# Shaping a minibinder against a fasciclin domain

The surface this binder covers is built from a short helix, stretches of strand and the loops around them. It offers nonpolar side chains to lean on, exposed backbone for hydrogen bonds and some acidic groups. It belongs to a fasciclin domain-containing protein from Aurantiacibacter.

Target sequence: MMTKAFKAILAPAALIGMAACSPSGESEEIAVEDTSNETLATLIGGASDLSTASSILSDAGLQSLFDGSTPYSLFAPNDAAFAAADLSLGNAEDRAIRVAVLREHIVPGYLTVEDIVTAIESGGGSVEMQTMGSNTLTFSGDADKLVVRSSDGAEATLASPAMTGANGTVFPIDGVLKSLDAPG

Starting design, a helical minibinder of 63 residues: QPPNSRFWRLLFLPFIRQIRRNRGDKRKARRLLREARRRMAPYYDYFEREFRDEMREVRRILR

This is the structural model for those sequences.
């Protein structure tokens, strides 16, 4: 007889757990992307669809840039994008071209998709950013379709989820952000 | 001025608004501020000075 009455007293402790509906507001804040402790260099090297971008970074000697503490954002063309642009063909003469192209894909600073979308909205539909190269990038669209256009006319869209790391973000894109005109 | 100062300026006030929106949850508001400082480095000190009136309010929220 004694144990039956005492079970009802322990049930109030479970009610505290059910009153956990007060944490319901936390679900809206989960919009923060999964942040890895890995560097950009490691994130790029581990991404199977970014093998060409990874190879170009290594060949250009830029891995140390992405292993440091200074934040960068890399808009990395996926392997299909490099193939379509005929930039998968490498020889010694093309190294300087690949380095110059790569610099057009690097923006100083730690960006996220949310940051870019917020800036697009605050900027009246687009926002422009300087790269480490000579071109600028203009961002438009939204989180579902983030479009980036180089000042030289090249255009690409975010092709897969951005990868945030310890020192910046990799944005996989479906095109190369450099318009390669006829040979000069 | 830091590179892309127009972009960062467009983000800083919305970011402060997000912290204000979470004034009832100081733990989350502090987490949001820590993330901003991490993501906007090395630009954070520049914009903290530019928007010091707004930052004074943030400090009051987080006190």

Initially, Phe7 and Trp8 in the binder's first helix cover the area around target Leu111, while Arg39 and Pro42 in its second helix meet target Tyr110 and Pro71, respectively. Each mutant carries script-chosen substitutions in the binder and is compared with the best design so far. All structures and binding outcomes here are computed, not measured.

## 1. Y43K

Problem: Does Y43K improve binding to the target?

Solution: No, the prediction is a regression, so the starting design stays. Binder Tyr43, in the second helix, only grazes target Pro108 and Gly109, yet with lysine there the binder cannot be placed reliably. A positive charge may be unwelcome beside this uncharged patch.

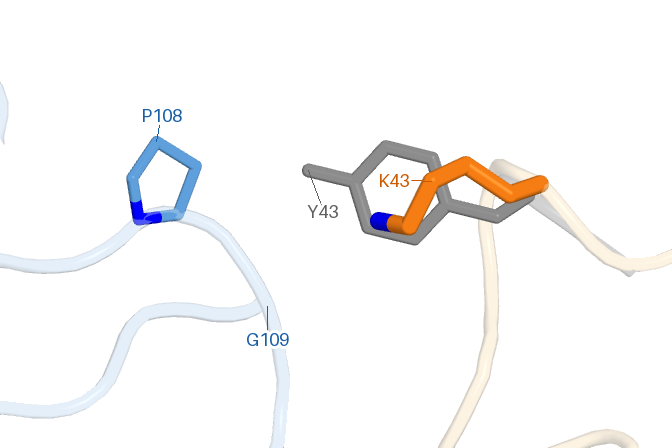
Y43K beside target Pro108 and Gly109, with the old side chain in gray, the new one in orange and target residues in blue. In every panel, a dashed line is a polar contact in that particular model; only those that persist from model to model count as bonds in the text.

## 2. L10P, L11F, N22H and K28R

Problem: Would one expect weaker binding from L10P, L11F, N22H and K28R together?

Solution: Yes, weaker binding is expected, and the set is dropped. In the first helix, binder Leu10 rests against target Ala119 and Ser122, and binder Leu11 against target Asp115 and Thr118. The other two positions have no lasting contact. The mutant has no dependable binding geometry. Proline may disrupt the helix, but its effect is not isolated here.

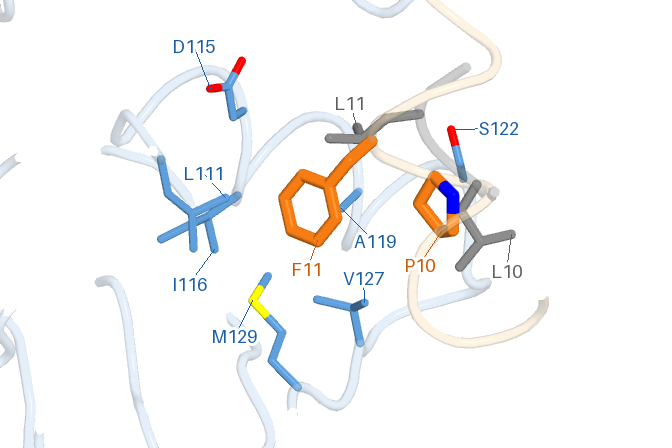
L10P and L11F, with target residues including Asp115, Ala119 and Ser122.

## 3. Y43F

Problem: Should Y43F be avoided?

Solution: Not necessarily; it is predicted to be neutral, though it is not carried forward. Binder Phe43 settles against target Pro108, which tyrosine only brushed. The binder shifts, and its Leu10 loses target Ala119. The hydroxyl appears dispensable at this stage.

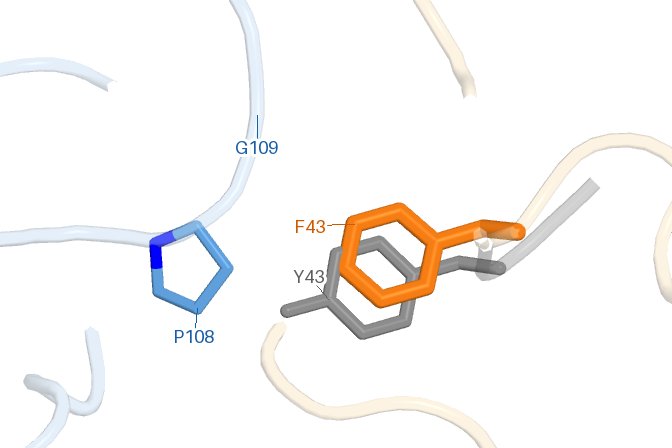
Y43F beside target Pro108 and Gly109.

## 4. P14R

Problem: Does the P14R mutant bind less well than the best design so far?

Solution: No, it is predicted to bind far better, and P14R is kept. Binder Pro14, in the first helix, simply leans on target Thr118. Arginine retains that contact and adds a hydrogen bond to it, reaches target Ile30, and forms salt bridges with target Glu114 and Asp115.

As the binder repositions, its Phe15 and Gln18 also meet target Ile30. Binder Phe7 loses target Val127, and binder Leu10 loses target Ala119 and Ser122. Matching a long, positive side chain to an acidic patch probably outweighs these losses, and removing a proline may also steady the helix.

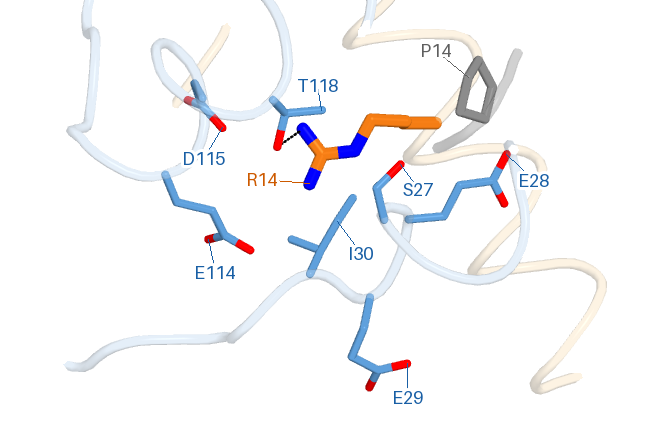
P14R, with target residues including Ile30, Glu114, Asp115 and Thr118.

## 5. R21K

Problem: Can you tell whether R21K improves affinity?

Solution: Yes, predicted affinity improves, and R21K is kept. In the first helix, binder Arg21 forms a salt bridge with target Glu28, whereas lysine pairs with target Glu29. Binder Arg14 now touches target Glu28 and hydrogen bonds to the backbone of target Glu29, and binder Arg38 bonds to the backbone of target Ala166. With charge unchanged, the benefit plausibly comes from a better fit along this acidic stretch.

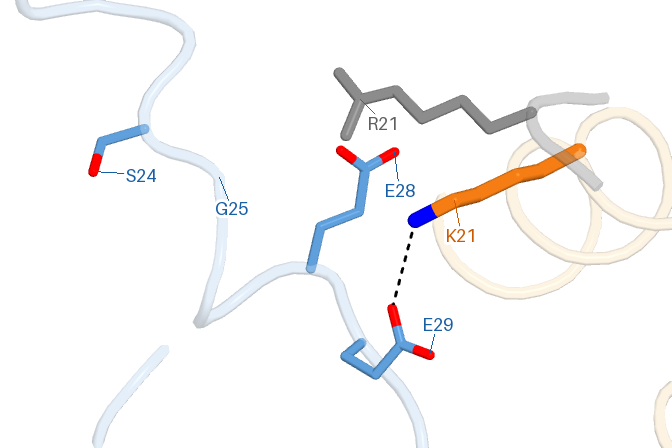
R21K with target Ser24, Gly25, Glu28 and Glu29.

## 6. N4V, S5D and Q18E

Problem: Do N4V, S5D and Q18E together represent an improvement?

Solution: Yes, a predicted improvement, and all three carry forward. In the binder's opening loop, Asn4 lies against target Met129 and Gln130 and hydrogen bonds to the latter's backbone. Val4 gives up this role and Asp5 takes it over, where serine had no regular partner. Binder Glu18 keeps glutamine's contact with target Ile30 but not with Glu29.

Binder Phe7 regains target Val127 and binder Pro42 adds target Pro108 and Gly109, while binder Leu11 and Arg14 ease away from target Asp115 and Glu28, respectively. The loop may be seating the binder better, but no single substitution can take the credit.

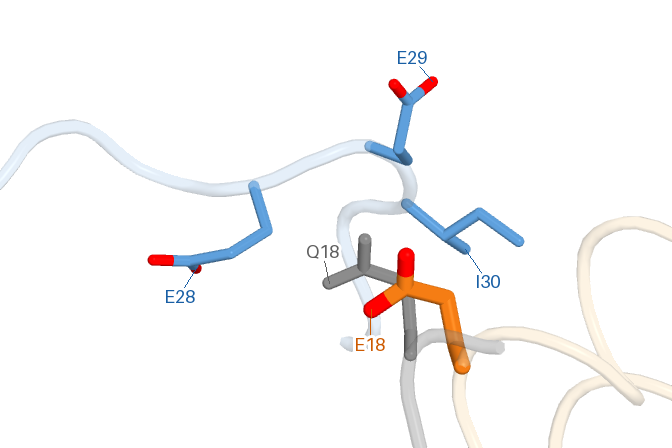
Q18E with target Glu28, Glu29 and Ile30.

## 7. F15I, L32W and E35F

Problem: Would one anticipate weaker binding with F15I, L32W and E35F?

Solution: Yes, far weaker binding is predicted, and the set is dropped. Beforehand, binder Phe15 contacts target Ile30, and in the binder's second helix Leu32 rests on target Val32 while Glu35 skims it. The mutant finds no convincing placement. Two new aromatic rings may crowd the site, or the loss of the ring at binder position 15 may matter.

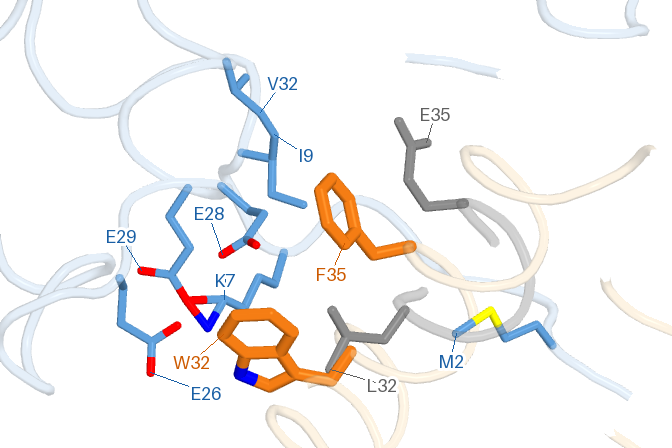
L32W and E35F, with target residues including Glu28, Glu29 and Val32.

## 8. R31A

Problem: Is R31A a substitution to avoid?

Solution: Not necessarily; modelled binding is about the same, and arginine stays. Binder Arg31, in the second helix, lies against target Val32, which alanine hardly reaches. That contact seems to contribute little.

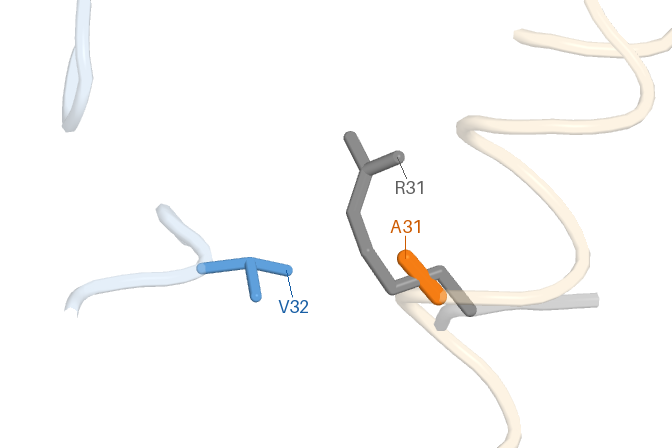
R31A beside target Val32.

## 9. R6P

Problem: Does the R6P mutant bind less well than the best design so far?

Solution: Yes, far less well in the prediction, so it is discarded. Neither residue at binder position 6 holds a contact with the target, so direct contacts do not explain the loss. The binder does shift, and proline's restricted backbone might reshape the start of the helix that presents its Phe7 and Trp8.

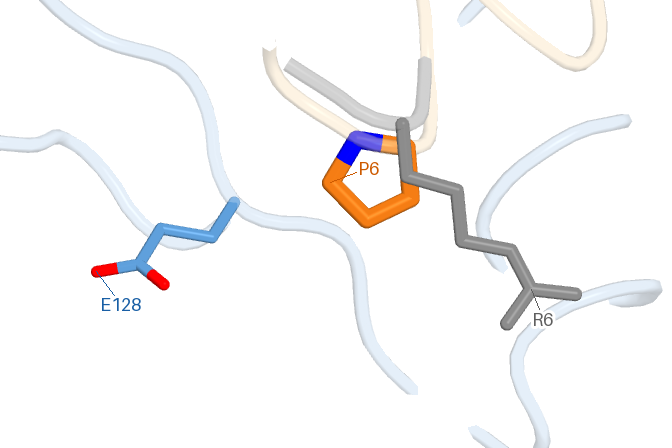
R6P with target Glu128.

## 10. F15Y, E18M and Y43M

Problem: Do F15Y, E18M and Y43M raise affinity?

Solution: No, predicted affinity is steady, and none is kept. Binder positions 15 and 18 both let go of target Ile30. Binder Tyr43 by now rests on target Pro108 and hydrogen bonds to its backbone, whereas methionine only brushes it. Binder Pro3 gains a contact with that same target proline. Either the lost contacts are minor or the changes offset one another.

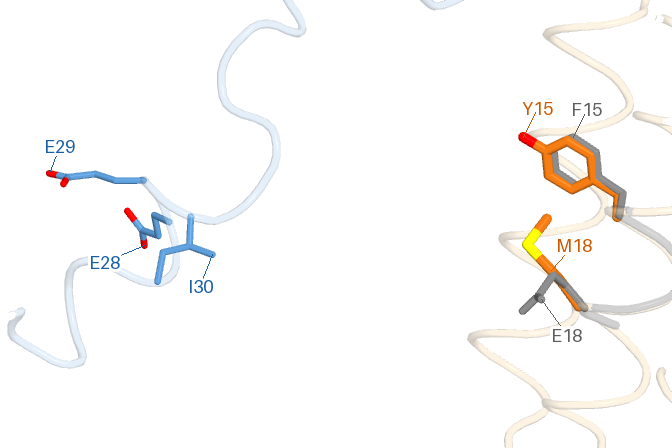
F15Y and E18M with target Glu28, Glu29 and Ile30.

## 11. L11Y, E18Q and R39I

Problem: Is the mutant with L11Y, E18Q and R39I an improvement?

Solution: No, it is a large predicted regression and is dropped. Binder Arg39 lies against target Tyr110, shares a backbone hydrogen bond with it, bonds to the backbone of target Ala31 and forms a salt bridge with target Asp115. Binder Leu11 only grazes target Asp115, and binder Glu18 touches target Ile30.

The mutant has no reliable bound arrangement. Isoleucine cannot supply the salt bridge, making R39I a likely culprit, though the other substitutions may contribute.

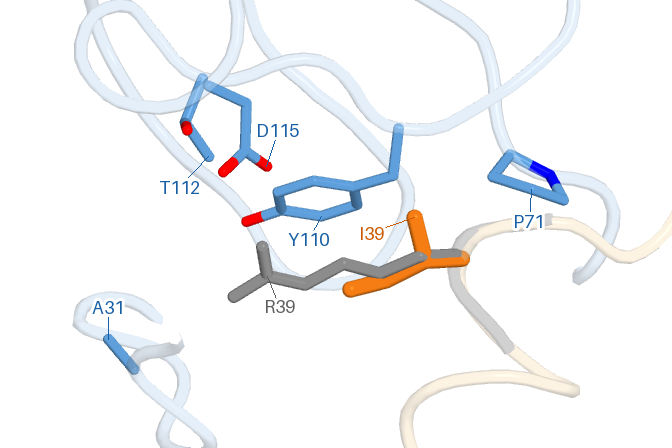
R39I, with target residues including Ala31, Tyr110 and Asp115.

## 12. K28R, L33Y, Y44L and M55I

Problem: Would one expect K28R, L33Y, Y44L and M55I to weaken binding?

Solution: No, better binding is expected, and all four are kept. These positions in the binder's second and third helices start without lasting target contacts, and afterwards only Arg28 brushes target Glu29. The binder shifts, its Asp5 adds a hydrogen bond to target Gln130, and its Leu11 returns to target Asp115. Altered packing within the binder may be responsible, but the individual effects cannot be separated.

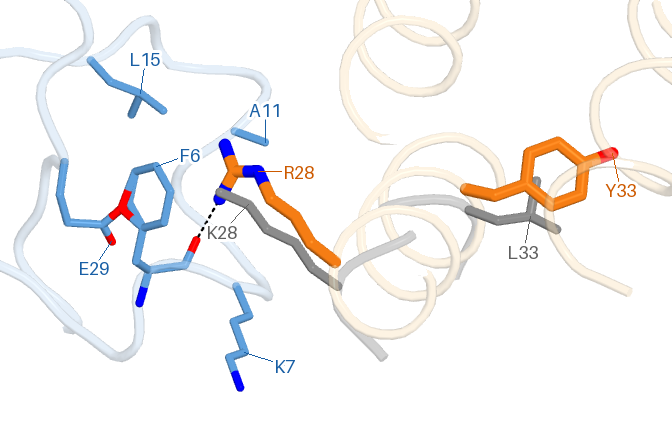
K28R and L33Y with target Phe6, Lys7, Ala11, Leu15 and Glu29.

## 13. R28L, R39S and P42L

Problem: Should the combination of R28L, R39S and P42L be avoided?

Solution: Yes, predicted binding drops sharply, and the set is discarded. Binder Arg28 makes only a glancing contact with target Glu29, but binder Arg39 holds target Tyr110 and Asp115, and binder Pro42 nestles among target Pro71, Pro108 and Gly109. No trustworthy placement emerges for the mutant. This second large loss involving binder Arg39 suggests that its side chain matters, although leucine at position 42 could also fit poorly.

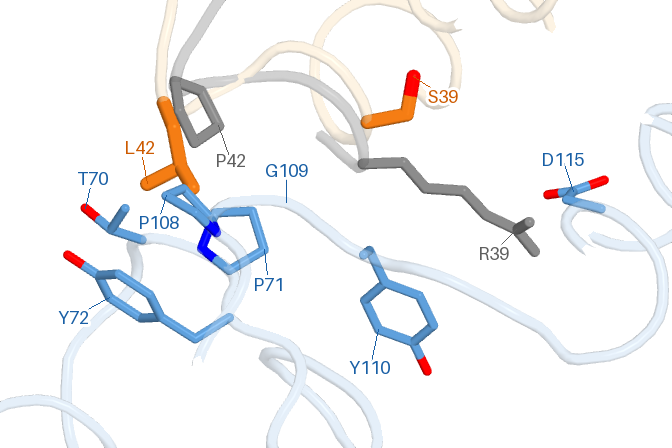
R39S and P42L, with target residues including Pro71, Pro108, Tyr110 and Asp115.

## 14. F7Y

Problem: Does the F7Y mutant bind less well than the best design so far?

Solution: No, it is predicted to bind about as well, and phenylalanine stays. Either ring contacts target Leu111, Asp115, Ala119, Val127 and Met129. The binder shifts and its Arg28 meets target Glu28. This mostly nonpolar patch seems to accommodate the hydroxyl without rewarding it.

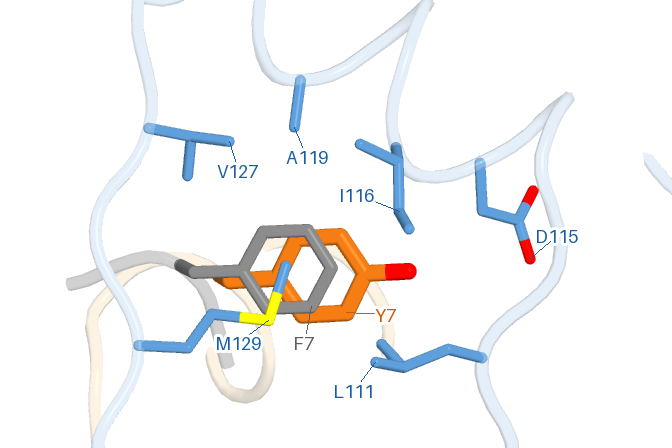
F7Y, with target residues including Leu111, Ala119, Val127 and Met129.

## 15. P42H

Problem: Can you tell whether P42H improves affinity?

Solution: Computed affinity holds steady, so proline stays. Binder Pro42 touches target Pro71, Pro108 and Gly109. Histidine meets target Thr70, Tyr72 and Pro108 and hydrogen bonds to the backbone of target Pro71, which binder Ala41 no longer touches. It looks like an even trade.

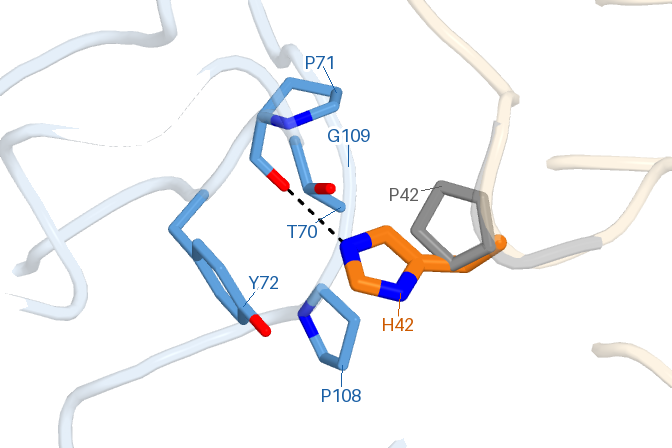
P42H with target Thr70, Pro71, Tyr72, Pro108 and Gly109.

## What this target wants

The best design overall is mutant 12, predicted to bind far better than the start, with a confidently modelled interface. It carries N4V, S5D, P14R, Q18E, R21K, K28R, L33Y, Y44L and M55I.

Final sequence: QPPVDRFWRLLFLRFIREIRKNRGDKRRARRLYREARRRMAPYLDYFEREFRDEIREVRRILR

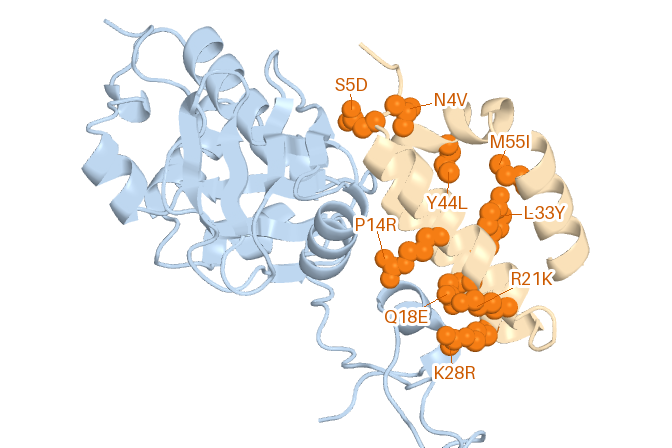
The final complex, with the target in pale blue, the binder in pale orange and side chains that differ from the start as orange spheres.

The predictions favor positive charge facing the target's acidic groups. Arginine at binder position 14 gives the clearest gain, and both it and binder Arg39 end up paired with target Asp115. At binder position 21, lysine is preferred to arginine.

The favored design also covers the patch around target Leu111 with aromatic rings: phenylalanine or tyrosine at binder position 7, beside Trp8, which is never varied. Binder Asp5 and Arg38 hydrogen bond to target Gln130 and Ala166, respectively, and binder Leu11 leans on target Asp115. Near target Pro108, binder position 42 accepts proline or histidine, and position 43 appears to suit a large, uncharged side chain.

The predictions argue against lysine at binder position 43 and proline at position 6. With less certainty, because these substitutions come in groups, they also discourage proline at position 10, bulky rings at positions 32 and 35, and giving up Arg39.